Researcher: The surface this binder covers is mostly β-strand, with flanking loops, on a thioesterase domain-containing protein from Alphaproteobacteria.

The target sequence is MSSNSATNPLFPITQGNVEQVFDYIFAPWVKELGFKDFTVSEGYCSVILPLSNKVKFVTGSMCGQAIMAGVDTASGLASGTTERIGKGTVYQHTHFLSPAANDDYLFKAIVKSFRSSRAYVECDVASVRTMELVARGVSEFAY

The starting binder, an 87-residue minibinder, is DRVTIEVQLVRERGNRSNFGIVAKEDGELIRATMTVELDADGKLVKSEPPQFRPSSDGEPPSPELLERRAERFLAAVREEVERRRRQ

Here is the predicted structure of the unmutated complex.
């Protein structure tokens, strides 16, 4: 098996390779959270994080750490939908608008700007059941 | 038979616009993307079939259901294109 410099099988991230890229790039604990149903196109990623014992507070709400992880995961995948090699998160600001109670959550990330060495990404976090927004992230990713 | 459709512009390039679609149909979450062509006045003149990502928990939808969803999603995208034109 030969790896030629003409292609990089990890980038761009596409609908056809997103699950393999996720499995290859991300840390084991992120993969254990249970992200599923990846949808990808250029500058876009959506993914679902189901509620589980791994991600909830004692109150039953999805914890903020899981929300921040979902923002980073979806935003990172969206930023990687270009041929440039992603080098990781430079900045994330997550605004928690309301408790993420008792539901699965949909993360929708859109790259607002592909710059030479950075991507600027916004990510909405919404209840799968009601489609109500519970959090919003702003991130920058390096190339 | 409750249907809600959220349409969000993802990207514009030349005369082509790509939209992200999130819909709830009878409790099922449906996600898709759709690319359309606009004329010089911003009117929708052509669409490509939506690219669906159905829920992993359900049976694959029938071709008839996919066609009905595609018609519904095109209508929603056309309405969003028109809303943006009135801006």
């Amino acid at each position: 098996m030969s790896s030629n410099s003409a292609t990089n099988p990890l980038f761009p991230i596409t609908q056809g390779n997103v699950e393999q890229v996720f499995d290859y790039i991300f840390a084991p604990w992120v993969k254990e959270l249970g992200f599923k149903d990846f949808t990808v196109s250029e500058g876009y990623c959506s993914v679902i994080l189901p509620l589980s014992n791994k991600v909830k507070f004692v109150t039953g709400s999805m914890c903020g750490q899981a929300i921040m992880a979902g923002v980073d995961t979806a935003s990172g995948l969206a930023s990687g939908t270009t041929e440039r090699i992603g080098k990781g998160t430079v900045y994330q600001h997550t605004h928690f608008l309301s408790p993420a109670a008792n539901d699965d959550y949909l993360f929708k990330a859109i790259v607002k700007s592909f710059r030479s060495s950075r991507a600027y990404v916004e990510c909405d976090v919404a209840s799968v059941r009601t489609m109500e927004l519970v959090a919003r992230g702003v991130s920058e990713f390096a190339y | 038979d409750r249907v809600t459709i959220e349409v969000q512009l993802v990207r514009e390039r030349g005369n082509r616009s790509n939209f992200g679609i999130v819909a709830k149909e009878d409790g099922e979450l449906i996600r898709a993307t759709m690319t359309v062509e606009l004329d010089a006045d911003g009117k929708l003149v052509k669409s490509e079939p939506p690219q669906f990502r159905p829920s992993s928990d359900g049976e694959p939808p029938s071709p008839e259901l996919l066609e009905r969803r595609a018609e519904r999603f095109l209508a929603a995208v056309r309405e969003e294109v028109e809303r943006r034109r009135r801006q």

Modeller: All the contacts and outcomes here come from computer-predicted structures assessed at the interface, not from measurements. Each mutant is compared with the incumbent, the best design so far.

Researcher: Tell me if swapping the binder's Arg11 to Tyr and Arg53 to Leu compromises binding.

Modeller: Yes, predicted binding is severely compromised, so the starting design stays. Arg11, on the binder's first strand, forms a salt bridge with target Glu42. Arg53, in a loop, pairs with target Glu19 and hydrogen-bonds to the Phe38 backbone. The mutant has no reliable placement, plausibly because both positive charges are gone.

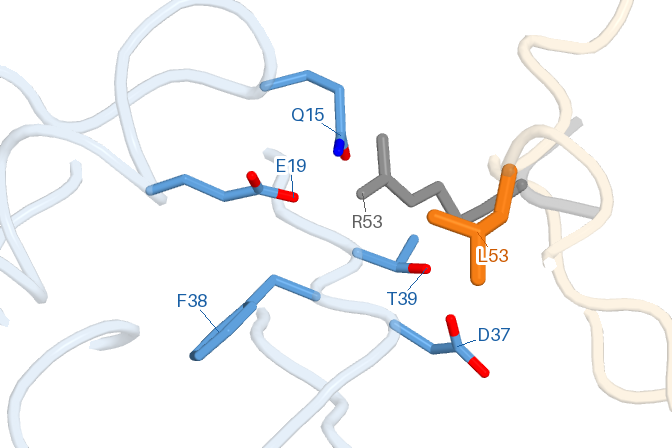
Arg53 to Leu near target Glu19 and Phe38, with the old side chain gray, the new one orange and target residues blue. Dashes in these pictures mark polar contacts in a single prediction; only those that persist from model to model count as bonds in the text.

Researcher: Would Glu6 to Phe with Arg31 to Met be considered affinity-maturing?

Modeller: No, predicted affinity erodes sharply, and both are dropped. First-strand Glu6 pairs with target Lys108, while third-strand Arg31 hydrogen-bonds to target Asp37, Thr39 and Ser46. Hydrophobic replacements cannot reproduce those bonds, though with no dependable bound structure, neither swap can be singled out.

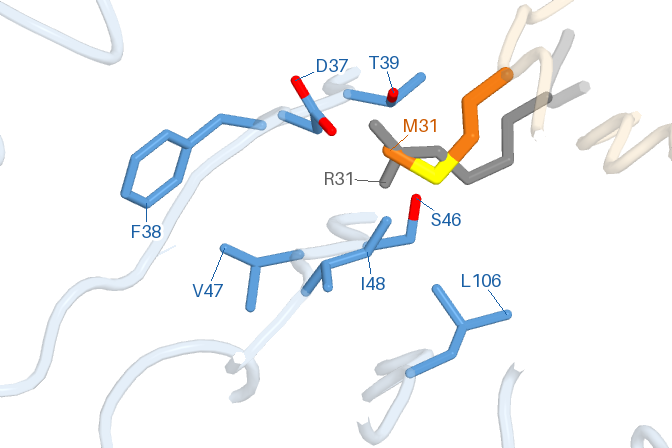
Arg31 to Met beside target Asp37, Thr39 and Ser46.

Researcher: Choose one label for Thr4 to Arg with Gly20 to Ala: beneficial, detrimental or neutral.

Modeller: Beneficial, by a large predicted margin, making this the incumbent. First-strand Thr4 only grazes target Met131, whereas arginine lies against it and reaches the Thr130 backbone with a hydrogen bond. On the second strand, alanine's methyl meets target Tyr44, which glycine hardly contacts. Both seem to fill unused space.

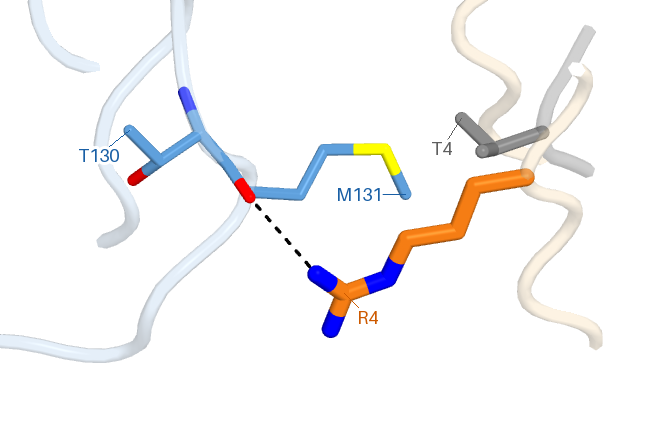
Thr4 to Arg beside target Thr130 and Met131.

Researcher: If the binder carried Glu6 to Ala and Arg11 to Lys, would binding get stronger?

Modeller: No, it is expected to weaken greatly, so the incumbent stays. Here Glu6 rests on target Met131, and Arg11 on target Glu42 and Phe114. The mutant finds no convincing fit. Alanine loses reach and charge; lysine keeps its charge but lacks arginine's flat guanidinium group. Either could matter.

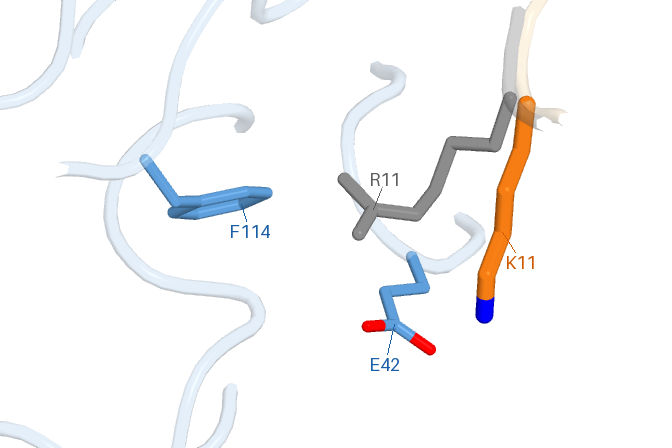
Arg11 to Lys near target Glu42 and Phe114.

Researcher: How does binding shift, if at all, with Gln8 to Asp and Val10 to Ala?

Modeller: It shifts upward in the prediction, and both first-strand swaps are kept. Aspartate turns glutamine's hydrogen bond with target Lys108 into a salt bridge, while still touching Ile110. Alanine gives up most of valine's packing on target Tyr44 and Ile110. The charge pairing may drive the gain, or the smaller residue may let the binder settle, since its Asn18 now bonds to target Ser41.

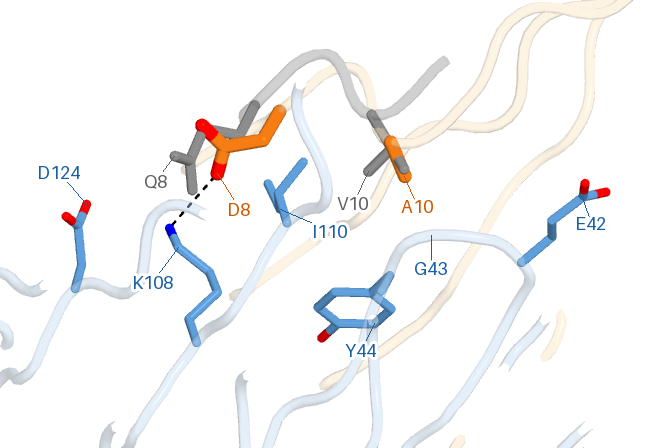
Gln8 to Asp and Val10 to Ala near target Tyr44, Lys108 and Ile110.

Researcher: Tell me if Asp8 to Ile with Ala20 to Arg compromises binding.

Modeller: Yes, heavily, by prediction, and neither is kept. No trustworthy complex emerges. Isoleucine cannot pair with target Lys108, and arginine is probably too bulky where a methyl sits against target Tyr44.

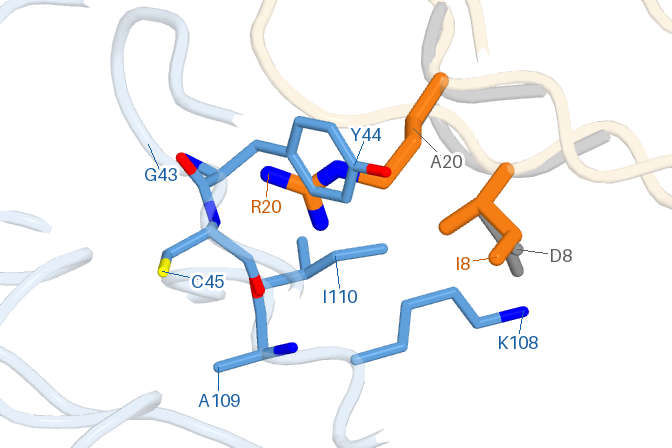
Asp8 to Ile and Ala20 to Arg, overlaid on the incumbent's pose, near target Tyr44, Lys108 and Ile110.

Researcher: Would Arg11 to Tyr with Leu29 to Ala count as affinity-maturing?

Modeller: No, computed affinity falls steeply, and the incumbent stands. Tyrosine forfeits the salt bridge to target Glu42, and alanine trims the third-strand leucine that covers target Ile48 and Val128. The mutant cannot be placed with confidence, so blame may lie with lost charge, lost hydrophobic contact or both.

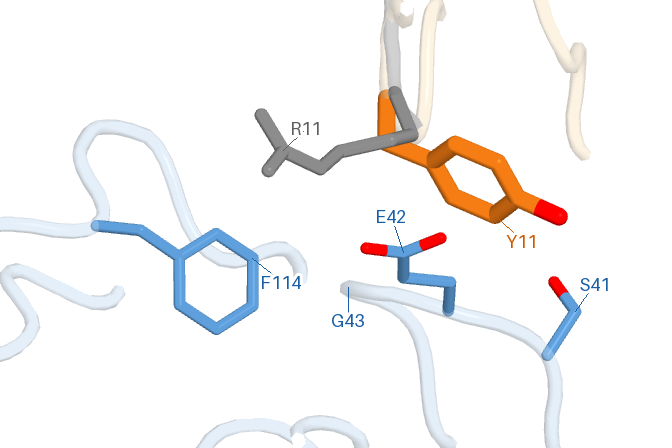
Arg11 to Tyr, overlaid on the incumbent's pose, near target Glu42 and Phe114.

Researcher: Which label fits Leu9 to Glu with Val22 to Ser: beneficial, detrimental or neutral?

Modeller: Detrimental, strongly so in the model, and both are discarded. Second-strand Val22 sits against target Leu106, which the small, polar serine only skims. First-strand position 9 hardly reaches target Ile110 with either residue. Lost hydrophobic packing is a plausible cause, but glutamate might also unsettle the binder's own fold.

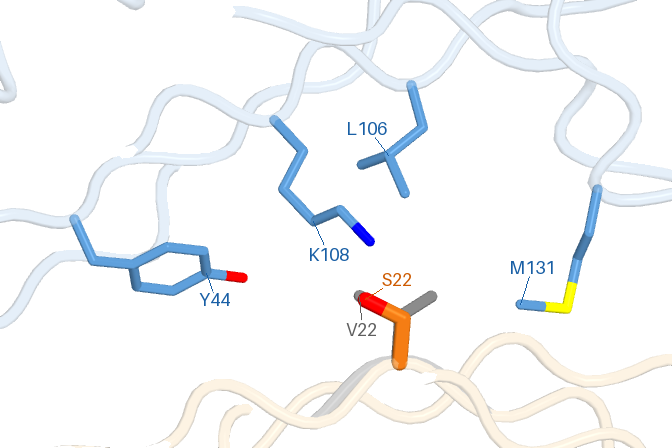
Val22 to Ser near target Tyr44, Leu106, Lys108 and Met131.

Researcher: With Arg11 to Phe and Arg31 to Tyr, would binding get stronger?

Modeller: No, it is predicted to weaken, so the incumbent remains. Phenylalanine still lies on target Glu42 and Phe114, but without the salt bridge. Tyrosine hydrogen-bonds to target Asp37, yet loses arginine's links to Thr39, Ser46 and Leu106. The rings apparently replace only part of what the arginines provide.

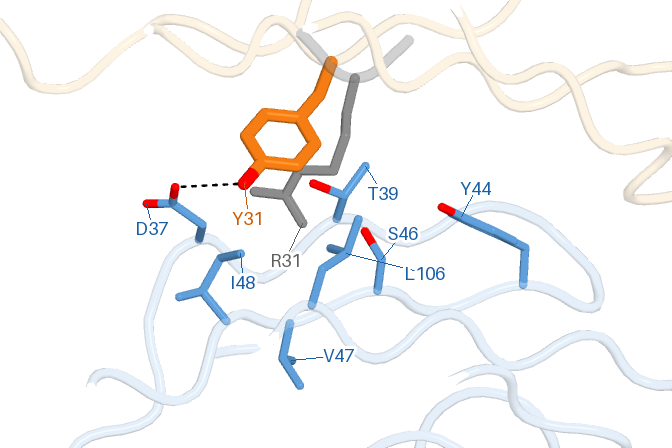
Arg31 to Tyr near target Asp37, Thr39, Ser46 and Leu106.

Researcher: Can you tell me how binding shifts with Glu6 to Gln and Ala10 to Arg?

Modeller: It shifts far downward in the prediction, and neither carries forward. Glutamine preserves Glu6's shape but removes the charge that pairs with target Lys108. Arginine may crowd the spot where Ala10 brushes target Gly43, Tyr44 and Ile110. Without a credible bound structure, both explanations are inferences.

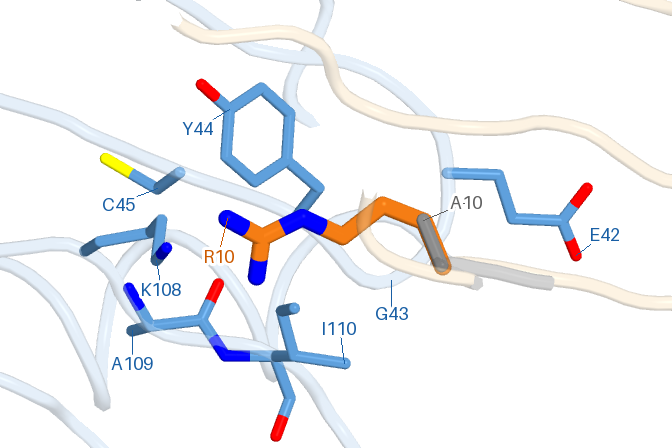
Ala10 to Arg, overlaid on the incumbent's pose, near target Gly43, Tyr44 and Ile110.

Researcher: Tell me if Arg4 to Lys with Arg31 to Ser compromises binding.

Modeller: No, predicted binding is about the same, and the incumbent stays. Lysine loses the bond to target Thr130 and only grazes Met131. Serine retains just the Thr39 bond from Arg31's network. Fresh packing may compensate, with binder Ala10, Leu29 and Thr33 meeting target Tyr44, Leu106 and Ser41, respectively. Arg31 thus looks less essential than its contacts suggest.

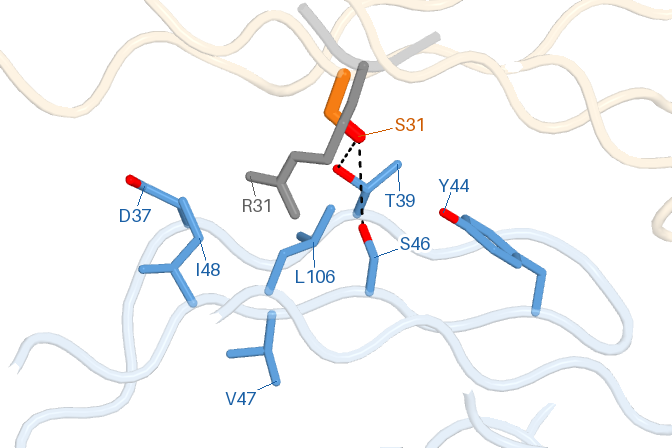
Arg31 to Ser near target Asp37, Thr39 and Ser46.

Researcher: Would Asp8 to Tyr with Leu29 to Arg mature affinity?

Modeller: No, modelled affinity erodes badly, and both are dropped. The mutant's position on the target is unresolved. Tyrosine removes the acid facing target Lys108, while arginine brings charge to the greasy patch at target Ile48 and Val128. Either mismatch could be responsible.

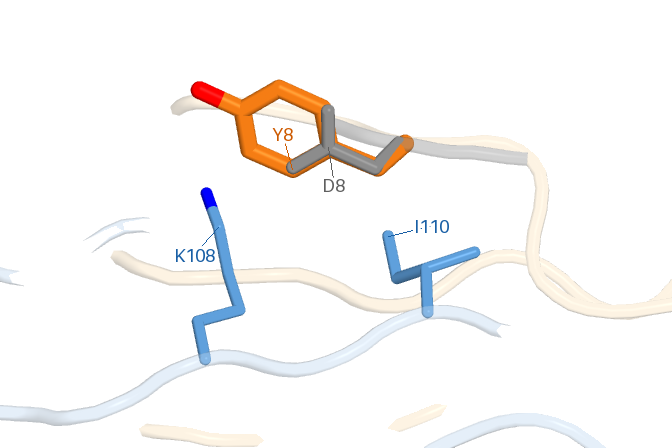
Asp8 to Tyr, overlaid on the incumbent's pose, near target Lys108 and Ile110.

Researcher: Choose a label for Asn18 to Arg with Thr33 to Trp: beneficial, detrimental or neutral.

Modeller: Detrimental, as predicted, so the incumbent holds. On the second strand, arginine trades Asn18's bond to target Ser41 for one to the Glu42 backbone. On the third, tryptophan extends threonine's contact with target Tyr44 to Thr39 and Ser41. But binder Arg13 loses target Glu42, and Leu29 loses Val128, so the added bulk may disturb packing elsewhere.

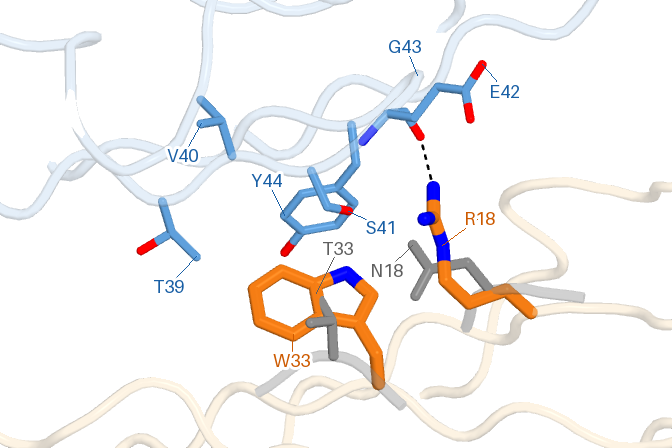
Asn18 to Arg and Thr33 to Trp near target Thr39, Ser41, Glu42 and Tyr44.

Researcher: If the binder carried Leu9 to Ile and Ser55 to Lys, would binding get stronger?

Modeller: No, it is expected to stay about level, and neither is adopted. Isoleucine, like leucine, scarcely reaches target Ile110. Ser55, in a loop, brushes target Asp37, but lysine finds no stable partner despite that nearby acid. Both positions seem peripheral to the interface.

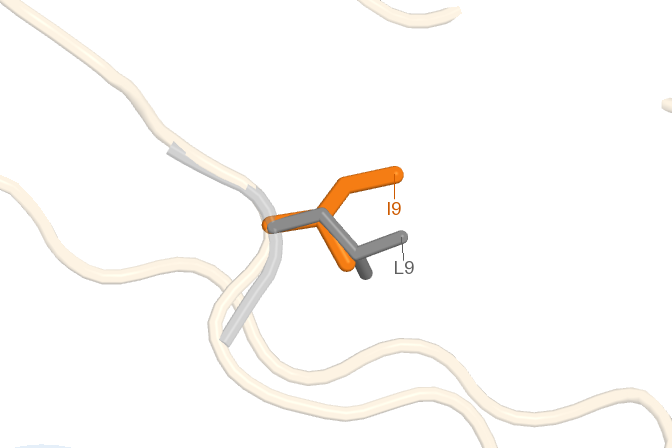
Leu9 to Ile, with no target residue close enough to draw.

Researcher: How does binding shift, if at all, with Asn18 to Leu and Arg53 to Leu?

Modeller: It shifts downward in the model, leaving the incumbent in place. Leu18 cannot make asparagine's hydrogen bond to target Ser41. Leu53 still touches target Thr39, but loses the bond Arg53 makes to Gln15 in the incumbent. These polar sites appear to offer leucine little in return.

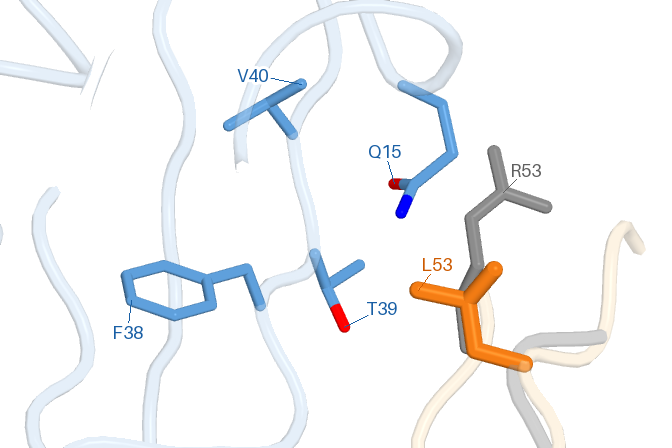
Arg53 to Leu near target Gln15 and Thr39.

Researcher: Tell me if Arg4 to Lys with Lys24 to Leu compromises binding.

Modeller: It doesn't; predicted binding strengthens, and both are kept. This time Lys4 preserves arginine's contacts with target Thr130 and Met131. Second-strand Leu24 gives up lysine's bond to the target's Val128 backbone but lies along Arg129, Thr130 and Met131. Leucine may suit that loop by covering the methionine and removing a positive charge near Arg129, though its effect is not isolated.

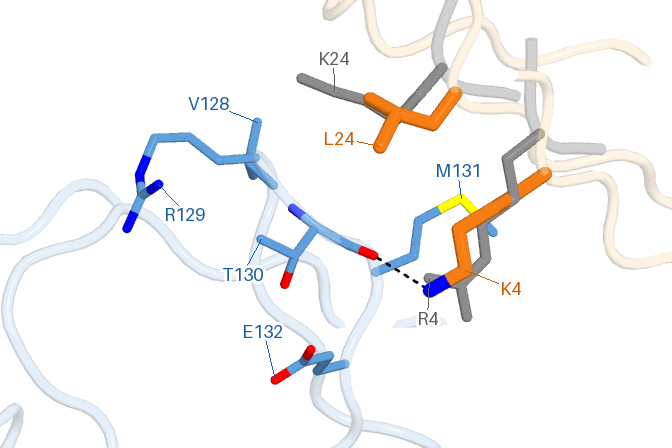
Arg4 to Lys and Lys24 to Leu beside target Val128, Arg129, Thr130 and Met131.

Researcher: Which design is best overall?

Modeller: That last mutant, which is predicted to bind far better than the start, with a confidently modelled interface. It carries Thr4 to Lys, Gln8 to Asp, Val10 to Ala, Gly20 to Ala and Lys24 to Leu.

Its sequence is DRVKIEVDLARERGNRSNFAIVALEDGELIRATMTVELDADGKLVKSEPPQFRPSSDGEPPSPELLERRAERFLAAVREEVERRRRQ

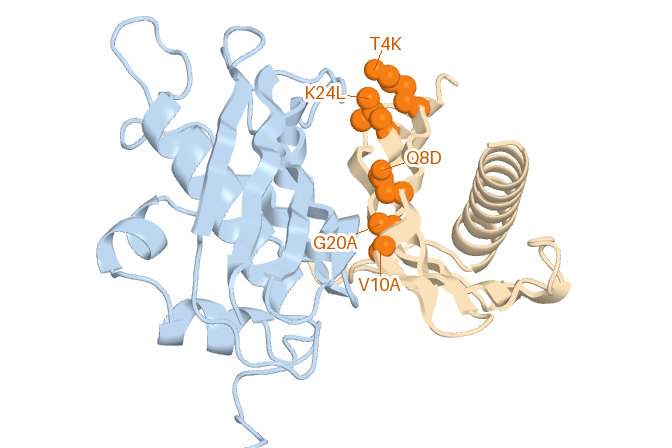
The final complex, with the target pale blue, the binder pale orange and side chains that differ from the start as orange spheres.

Researcher: What does this target want from a binder?

Modeller: The predictions favor matched charges beside close hydrophobic packing, though every swap comes paired, so individual roles are inferred. On the binder, they favor acids at 6 and 8 facing target Lys108, arginine at 11 facing Glu42, and arginine or lysine at 4 reaching Thr130. Hydrophobic residues at 22, 24 and 29 cover target Leu106, Val128 and Met131, while alanines at 10 and 20 suit the space near Tyr44. Asn18 and Arg53 look worth keeping, whereas position 31 can accept serine.

The predictions argue against neutralizing those charge pairs, putting bulky residues at 10, 20 or 33, and making 22 or 29 small or polar.